# Tuning an antibody Fv against a DUF1653 protein

The target is a DUF1653 domain-containing protein from Micrococcaceae.

Target sequence: MTTTTLLDTPAVGARYRRHSTGRIWHVTRICDSGLIALTEDFYGCEARDYVSLTDFADAYEPAT

Starting Fv, with heavy (HC) and light (LC) chains each numbered sequentially: VH: EVQLVESGGGLVQPGRSLRLSCTASGFTFSKYAMDWVRQAPGKGLEWVAEIASVSNIGHTEYAESVKGRFTISRDDSKSIVYLQMNSLRTEDTALYYCTRPPYDEEERVYLTYFDVWGKGTTVTVSS VL: DIQMTQSPSSVSASVGDRVTITCRASQSIGYSLNWYQQKPGKAPKLLIYKASTLQSGVPSRFSGSGSGTDFTLTISSLQPEDFASYFCQQFYWGIWTFGGGTKVEME

The two are predicted to dock like this:
Amino acid sequence: MTTTTLLDTPAVGARYRRHSTGRIWHVTRICDSGLIALTEDFYGCEARDYVSLTDFADAYEPAT
Amino acid sequence: EVQLVESGGGLVQPGRSLRLSCTASGFTFSKYAMDWVRQAPGKGLEWVAEIASVSNIGHTEYAESVKGRFTISRDDSKSIVYLQMNSLRTEDTALYYCTRPPYDEEERVYLTYFDVWGKGTTVTVSS
Amino acid sequence: DIQMTQSPSSVSASVGDRVTITCRASQSIGYSLNWYQQKPGKAPKLLIYKASTLQSGVPSRFSGSGSGTDFTLTISSLQPEDFASYFCQQFYWGIWTFGGGTKVEME
Repeated sequence: MTTTTLLDTPAVGARYRRHSTGRIWHVTRICDSGLIALTEDFYGCEARDYVSLTDFADAYEPAT
Repeated sequence: EVQLVESGGGLVQPGRSLRLSCTASGFTFSKYAMDWVRQAPGKGLEWVAEIASVSNIGHTEYAESVKGRFTISRDDSKSIVYLQMNSLRTEDTALYYCTRPPYDEEERVYLTYFDVWGKGTTVTVSS
Repeated sequence: DIQMTQSPSSVSASVGDRVTITCRASQSIGYSLNWYQQKPGKAPKLLIYKASTLQSGVPSRFSGSGSGTDFTLTISSLQPEDFASYFCQQFYWGIWTFGGGTKVEME
């Protein structure tokens, strides 16, 4: 187990499930600041989020 | 009660600059993204810019028509959002609305419509 | 960017008429389309979000339908207070896009 593991930056267009709702989101942009922009994929662009990589890893999991 | 009050509009010559302000009240300003939407006389609505609140430095987005000329910023301690408009053109003539998307406090996400609008401030760019 | 084409640009109608306004997106946006009413001299007011969900306080004579690229706002029986302009709006990848608007005028 490494203590220096870097969190992986998601790919634009990749789909994720938000833990709190179970709904599908997709990554729309990796901002210069390092923020991950996401939009809810259910019925298109219903909601949107801007999160740090750490908060992204906490709130989202790969979709399947 | 939630309010947005715009100010700073006026008559300016092409090529000049103007700064709009929007003072917010009745909500926790620092949690919300804030937007500018404009409406040319007798025309439809055009989104101009957005600043999302992440920490003390928001993420900004701009319409292609204003990118490089306009700058959106915010001062959370004063609950004010600004729009700095440089290199103004006659096609920038419009009523400028300050707007707010809803924020879902449980999920900490922004919705994709505008639920609060100010009355607007008029910018006229003319020789 | 997604282009929103709204039609008609204006319509003249009488109280009691059924009025239909359409909005077409240049690519599929699922159900991510909202409708606003704007009365003269006032800021826009949200009517419908997510293509068909009425905002609280909006009369049931307003309805929205459609998905993908083609969307419709319907006023089933026009009332005097419905004289206004109507705009569709969507959000895609950080960019807000409005339709060109439809002015509903009383005959």

All structures and outcomes here are model predictions, not experimental measurements.

## Design 1: HC T112K

This CDR-H3 replacement is predicted to be tolerated, but brings no gain and is not kept. Threonine lies along target C45 through R48, hydrogen-bonding to the backbone of C45 and E46. Lysine trades those bonds for one to target T39 and retains most of the packing, plausibly an even exchange.

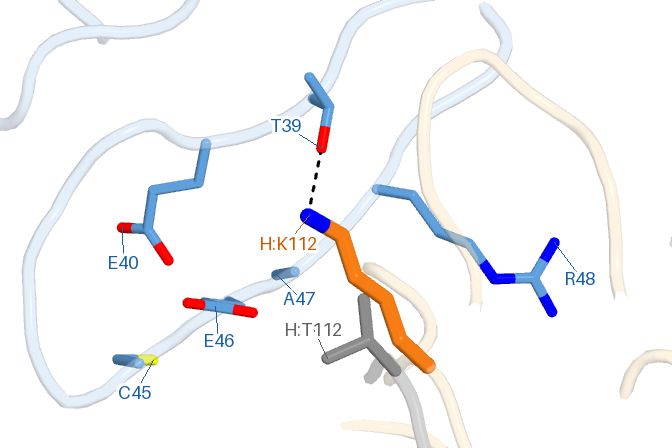
HC T112K near target T39 and C45 through R48, with the old side chain gray, the new one orange and target residues blue. Dashes in these pictures mark polar contacts in a single prediction; the text goes by what most predictions agree on, which may be fewer bonds.

## Design 2: HC Y110K

Lysine at this CDR-H3 position is predicted to be damaging. The tyrosine pairs backbone to backbone with target R48 and rests against R48 and Y50. The variant cannot be placed reliably, so its contacts are unknown. Swapping an aromatic ring for a positive charge beside an arginine is a likely problem.

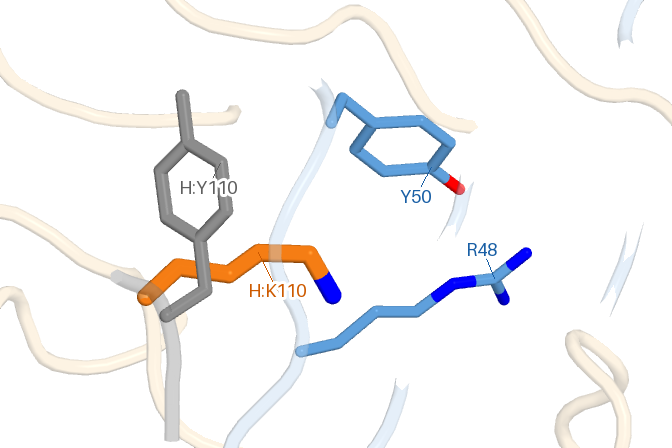
HC Y110K beside target R48 and Y50.

## Design 3: HC T112A/LC W96Y

The pair is predicted to be tolerated, leaving the incumbent in place. Alanine gives up much of the threonine's packing but touches target E46 and bonds to it through the backbone. In CDR-L3, tyrosine hydrogen-bonds to target R48, where tryptophan offers packing. Both sites stay engaged, which may explain the tie.

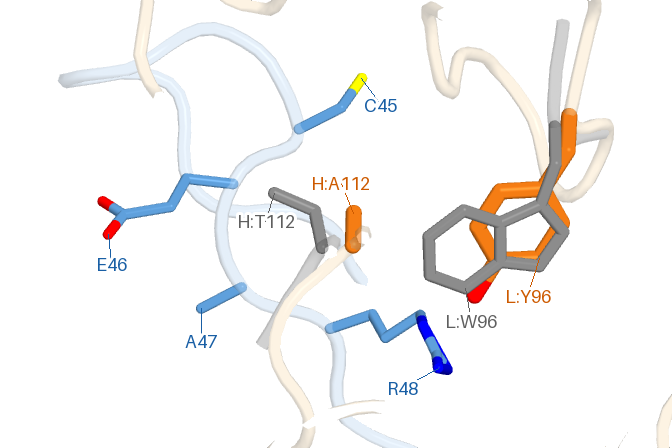
HC T112A/LC W96Y with target C45 through R48.

## Design 4: LC S32K/LC W96Y

Together, these replacements are predicted to be damaging. In the incumbent, the CDR-L1 serine sits against target G44 and C45 and bonds to the C45 backbone, while the tryptophan meets target R48. No dependable complex emerges for the variant. Because design 3 accommodates LC W96Y, suspicion falls on the long, charged lysine, though it is not tested alone.

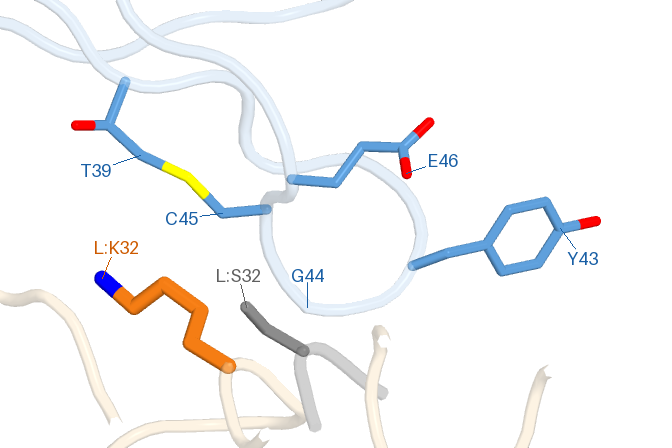
LC S32K near target T39 and Y43 through E46.

## Design 5: LC S32N

Asparagine here is predicted to be advantageous, and this design becomes the incumbent. The serine's contacts with target G44 and C45 give way to packing against E46. A compact, neutral amide may suit this loop better than lysine, but the contacts do not clearly explain its edge over serine.

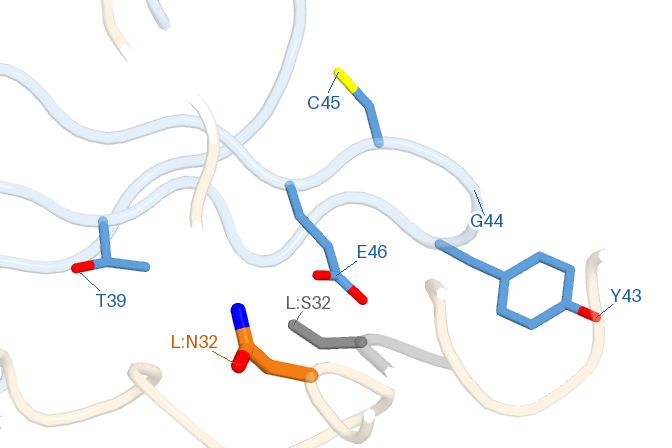
LC S32N beside target Y43 through E46.

## Design 6: HC L111R

This CDR-H3 replacement is predicted to be damaging. Arginine preserves the leucine's backbone hydrogen bond to target R48 but loses its packing against A47 and forms no salt bridge. LC K50 also leaves target E46. New contacts elsewhere with target R29 and Y50 apparently do not compensate.

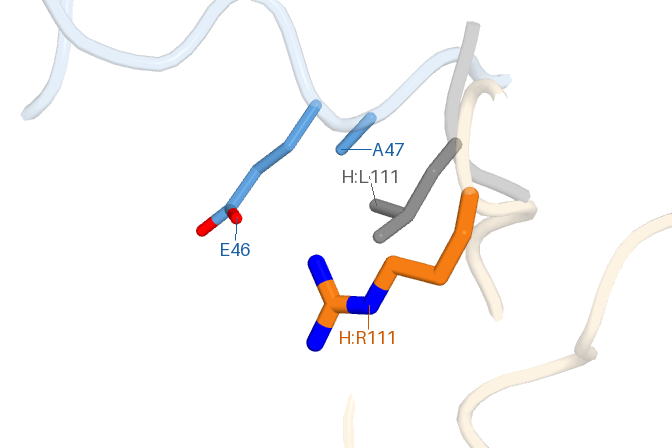
HC L111R next to target E46 and A47.

## Design 7: HC T112R/LC F91N

The combination is predicted to be damaging. The incumbent's threonine hydrogen-bonds to target E46, and both it and the CDR-L3 phenylalanine press against target R48. The variant's placement is too uncertain to read. Adding positive charge and removing a ring near that arginine could each hurt.

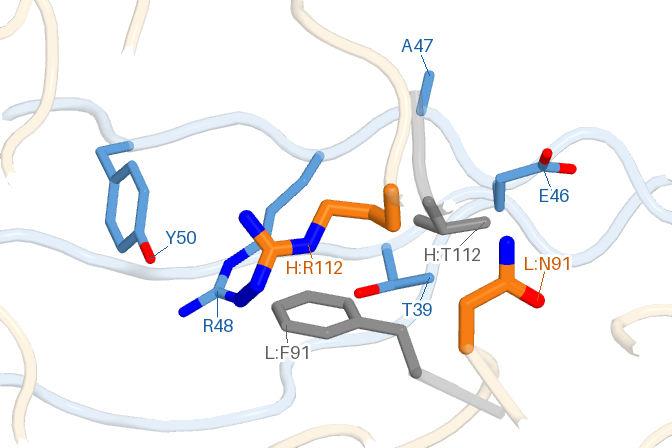
HC T112R/LC F91N around target T39, E46 through R48, and Y50.

## Design 8: HC L111K/LC W93D

These two are predicted to be tolerated, and the incumbent stands. Lysine exchanges the leucine's contacts with target A47 and R48 for a salt bridge to E46. In CDR-L3, tryptophan's packing against target G13 and H26 is replaced by aspartate's hydrogen bonds to T28 and R29 and a salt bridge to R29. The level result could conceal a gain and a loss.

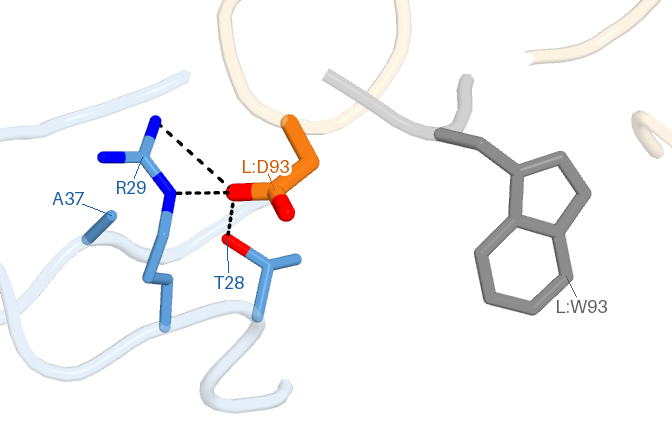
LC W93D near target T28 and R29, with the old binder overlaid on the new pose.

## Design 9: HC S55E/HC L111K

This pairing is predicted to be advantageous and joins LC S32N in the incumbent. Lysine again gives up target A47 for a salt bridge to E46, this time preserving the backbone bond to R48. HC position 55, in CDR-H2, makes no lasting target contact as either residue.

The salt bridge, which arginine fails to form in design 6, is the most visible explanation. Still, neither replacement is tested alone, so the glutamate may contribute.

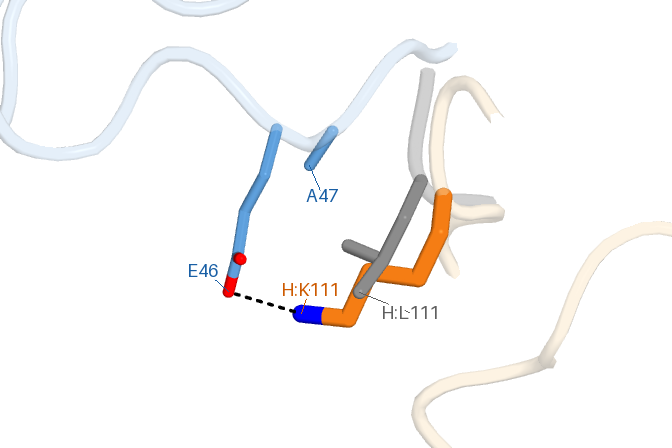
HC L111K beside target E46 and A47.

## Design 10: LC W93D

Made alone on the new incumbent, this replacement is predicted to be damaging. Aspartate again engages target T28 and R29, but the tryptophan's contact with H26 disappears, and neighbouring LC Y92 loses its hydrogen bond to target D41. The aromatic arrangement seems worth more than the new salt bridge, a cost that HC L111K may offset in design 8.

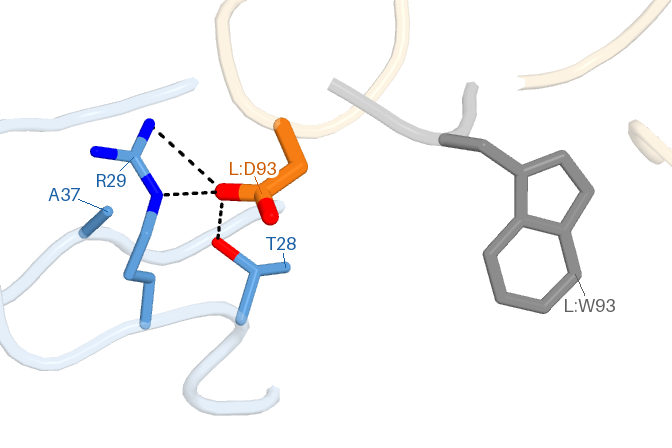
LC W93D with target T28 and R29, the old binder superimposed on the new pose.

## Design 11: HC T112I/LC Y92F

The double replacement is predicted to be damaging. Isoleucine keeps the backbone pairing with target E46 and similar packing, but lacks threonine's hydrogen-bonding hydroxyl. In CDR-L3, tyrosine touches target H26, D41 and C45 and hydrogen-bonds to D41, whereas phenylalanine holds no consistent contact. Either loss could matter.

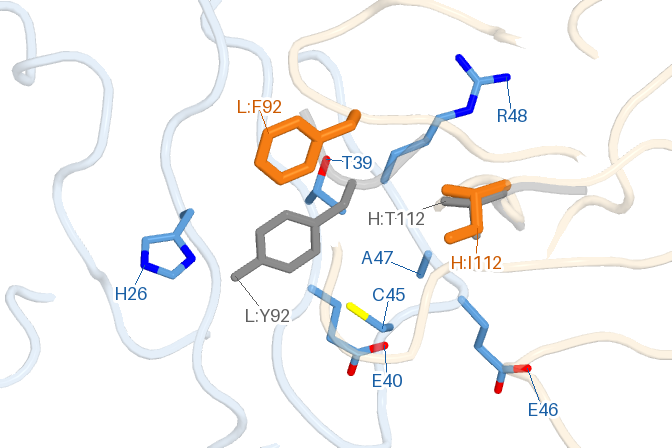
HC T112I/LC Y92F near target H26, T39 and C45 through R48.

## Design 12: HC E107D/HC V109Y

Changing both CDR-H3 residues is predicted to be damaging. Glutamate makes a salt bridge to target R18, hydrogen-bonds to S20 and touches T21; aspartate retains only a backbone bond to R18. Valine lies against target W25 and D49, while tyrosine meets R18, W25 and A47. The shorter acid may lack reach, or the larger ring may displace it.

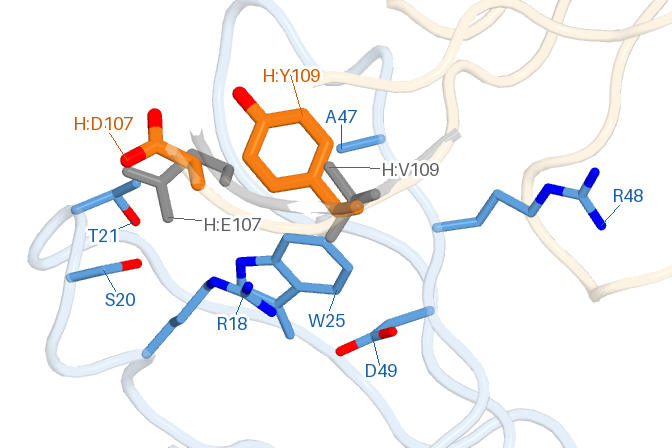
HC E107D/HC V109Y with target R18, S20, T21, W25 and A47 through D49.

## Design 13: LC Y92F

Removing just this hydroxyl is predicted to be damaging. The hydrogen bond to target D41 goes, along with the ring's packing and the backbone bonds to target H26 and T39. The hydroxyl probably holds the whole residue in position. This replacement could account for design 11 without any penalty from HC T112I.

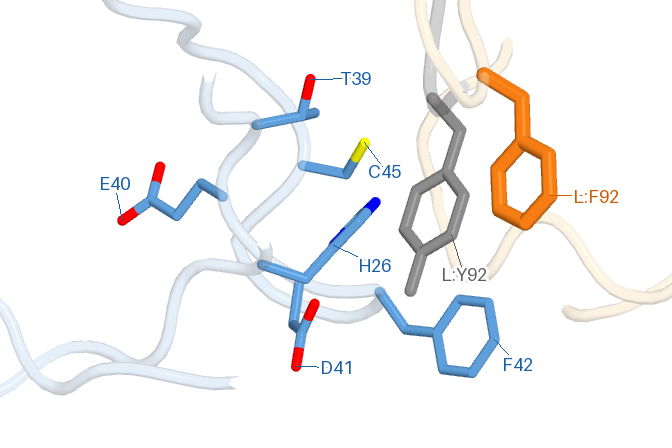
LC Y92F among target H26, T39, D41 and C45.

## Design 14: LC F91A

Alanine here is predicted to be severely damaging. Phenylalanine rests against target R48, whereas alanine only grazes T39. Next door, LC Y92 loses its bond to target D41 and its contact with C45, and LC W93 leaves target H26. The ring likely both supports the arginine and organizes CDR-L3, consistent with design 7.

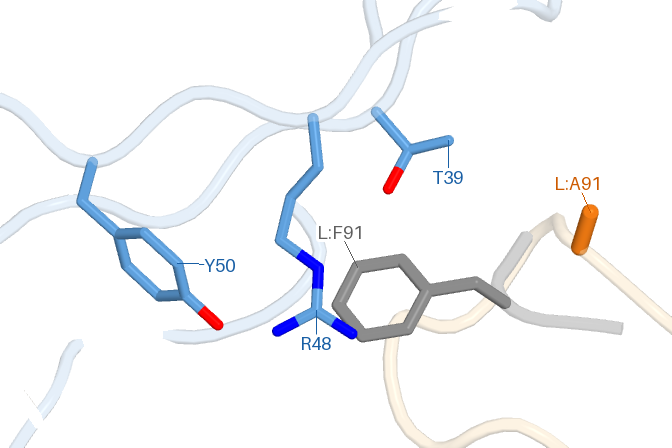
LC F91A near target T39, R48 and Y50.

## Design 15: HC E50V/LC K50H

This pair is predicted to be damaging. In CDR-H2, valine removes the glutamate's salt bridge to target R48. In CDR-L2, histidine settles against target E46, which the lysine only brushes. The binder shifts: HC D35 takes up target R48, but HC K111 loses its salt bridge to target E46 and HC T112 its backbone pairing there. That rearrangement may be the cost, though neither replacement can be singled out.

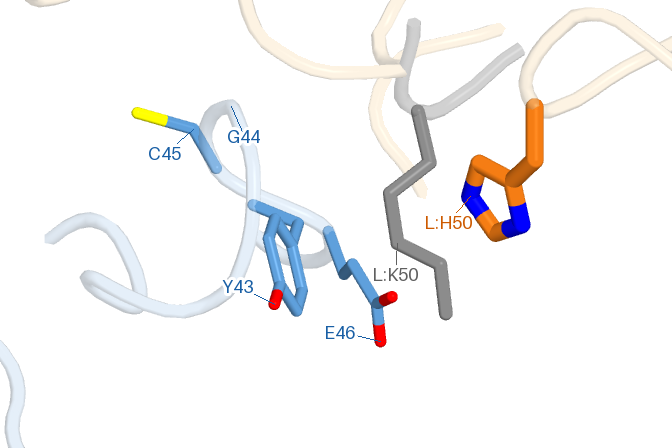
LC K50H beside target Y43 through E46.

## Design 16: HC A52L

Leucine at this CDR-H2 site is predicted to be strongly advantageous and is kept. Alanine has no persistent target contact, while leucine reaches the ring of target Y50. Packing also appears between HC I57 and target L35, HC H59 and target S33, and HC Y110 and target Y50. The larger hydrophobic side chain probably fills a gap and seats its neighbours more closely.

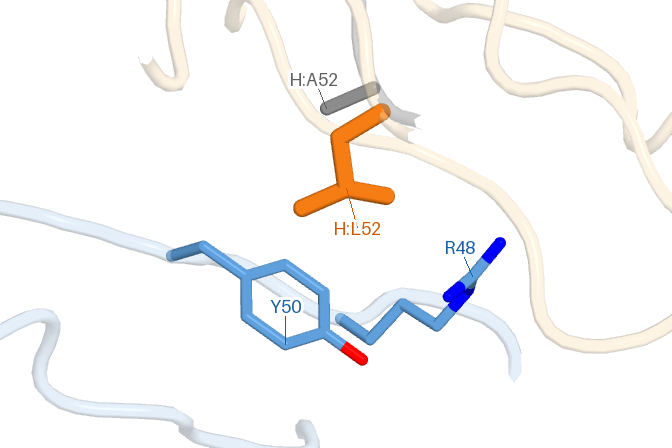
HC A52L near target R48 and Y50.

## The resulting Fv

The best design carries HC A52L/HC S55E/HC L111K/LC S32N and is predicted to be far better than the start.

Final sequence: VH: EVQLVESGGGLVQPGRSLRLSCTASGFTFSKYAMDWVRQAPGKGLEWVAEILSVENIGHTEYAESVKGRFTISRDDSKSIVYLQMNSLRTEDTALYYCTRPPYDEEERVYKTYFDVWGKGTTVTVSS VL: DIQMTQSPSSVSASVGDRVTITCRASQSIGYNLNWYQQKPGKAPKLLIYKASTLQSGVPSRFSGSGSGTDFTLTISSLQPEDFASYFCQQFYWGIWTFGGGTKVEME

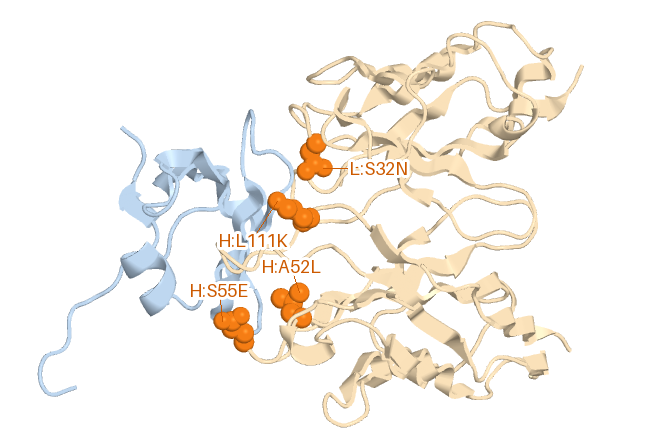
The final complex, with the target pale blue, the binder pale orange and side chains that differ from the start as orange spheres.

## What this target wants

The predictions favor an interface built around target E46 through Y50. Target R48 is best served by an acid at HC 50 and aromatic rings at LC 91 and HC 110, and target Y50 by leucine at HC 52. Near target C45 and E46, they favor asparagine at LC 32 and a salt-bridging lysine at HC 111, the latter improving the design in company with HC S55E.

Around that core, they favor keeping the LC Y92 hydroxyl for target D41, LC W93 against target H26, and the HC E107/HC V109 pair facing target R18 and W25. HC 112 appears more flexible, accepting lysine, or alanine alongside LC W96Y.

Avoid stripping the rings from LC 91 or HC 110, placing arginine at HC 111, and probably placing lysine at LC 32. Be wary, too, of gaining a salt bridge at the expense of established aromatic packing.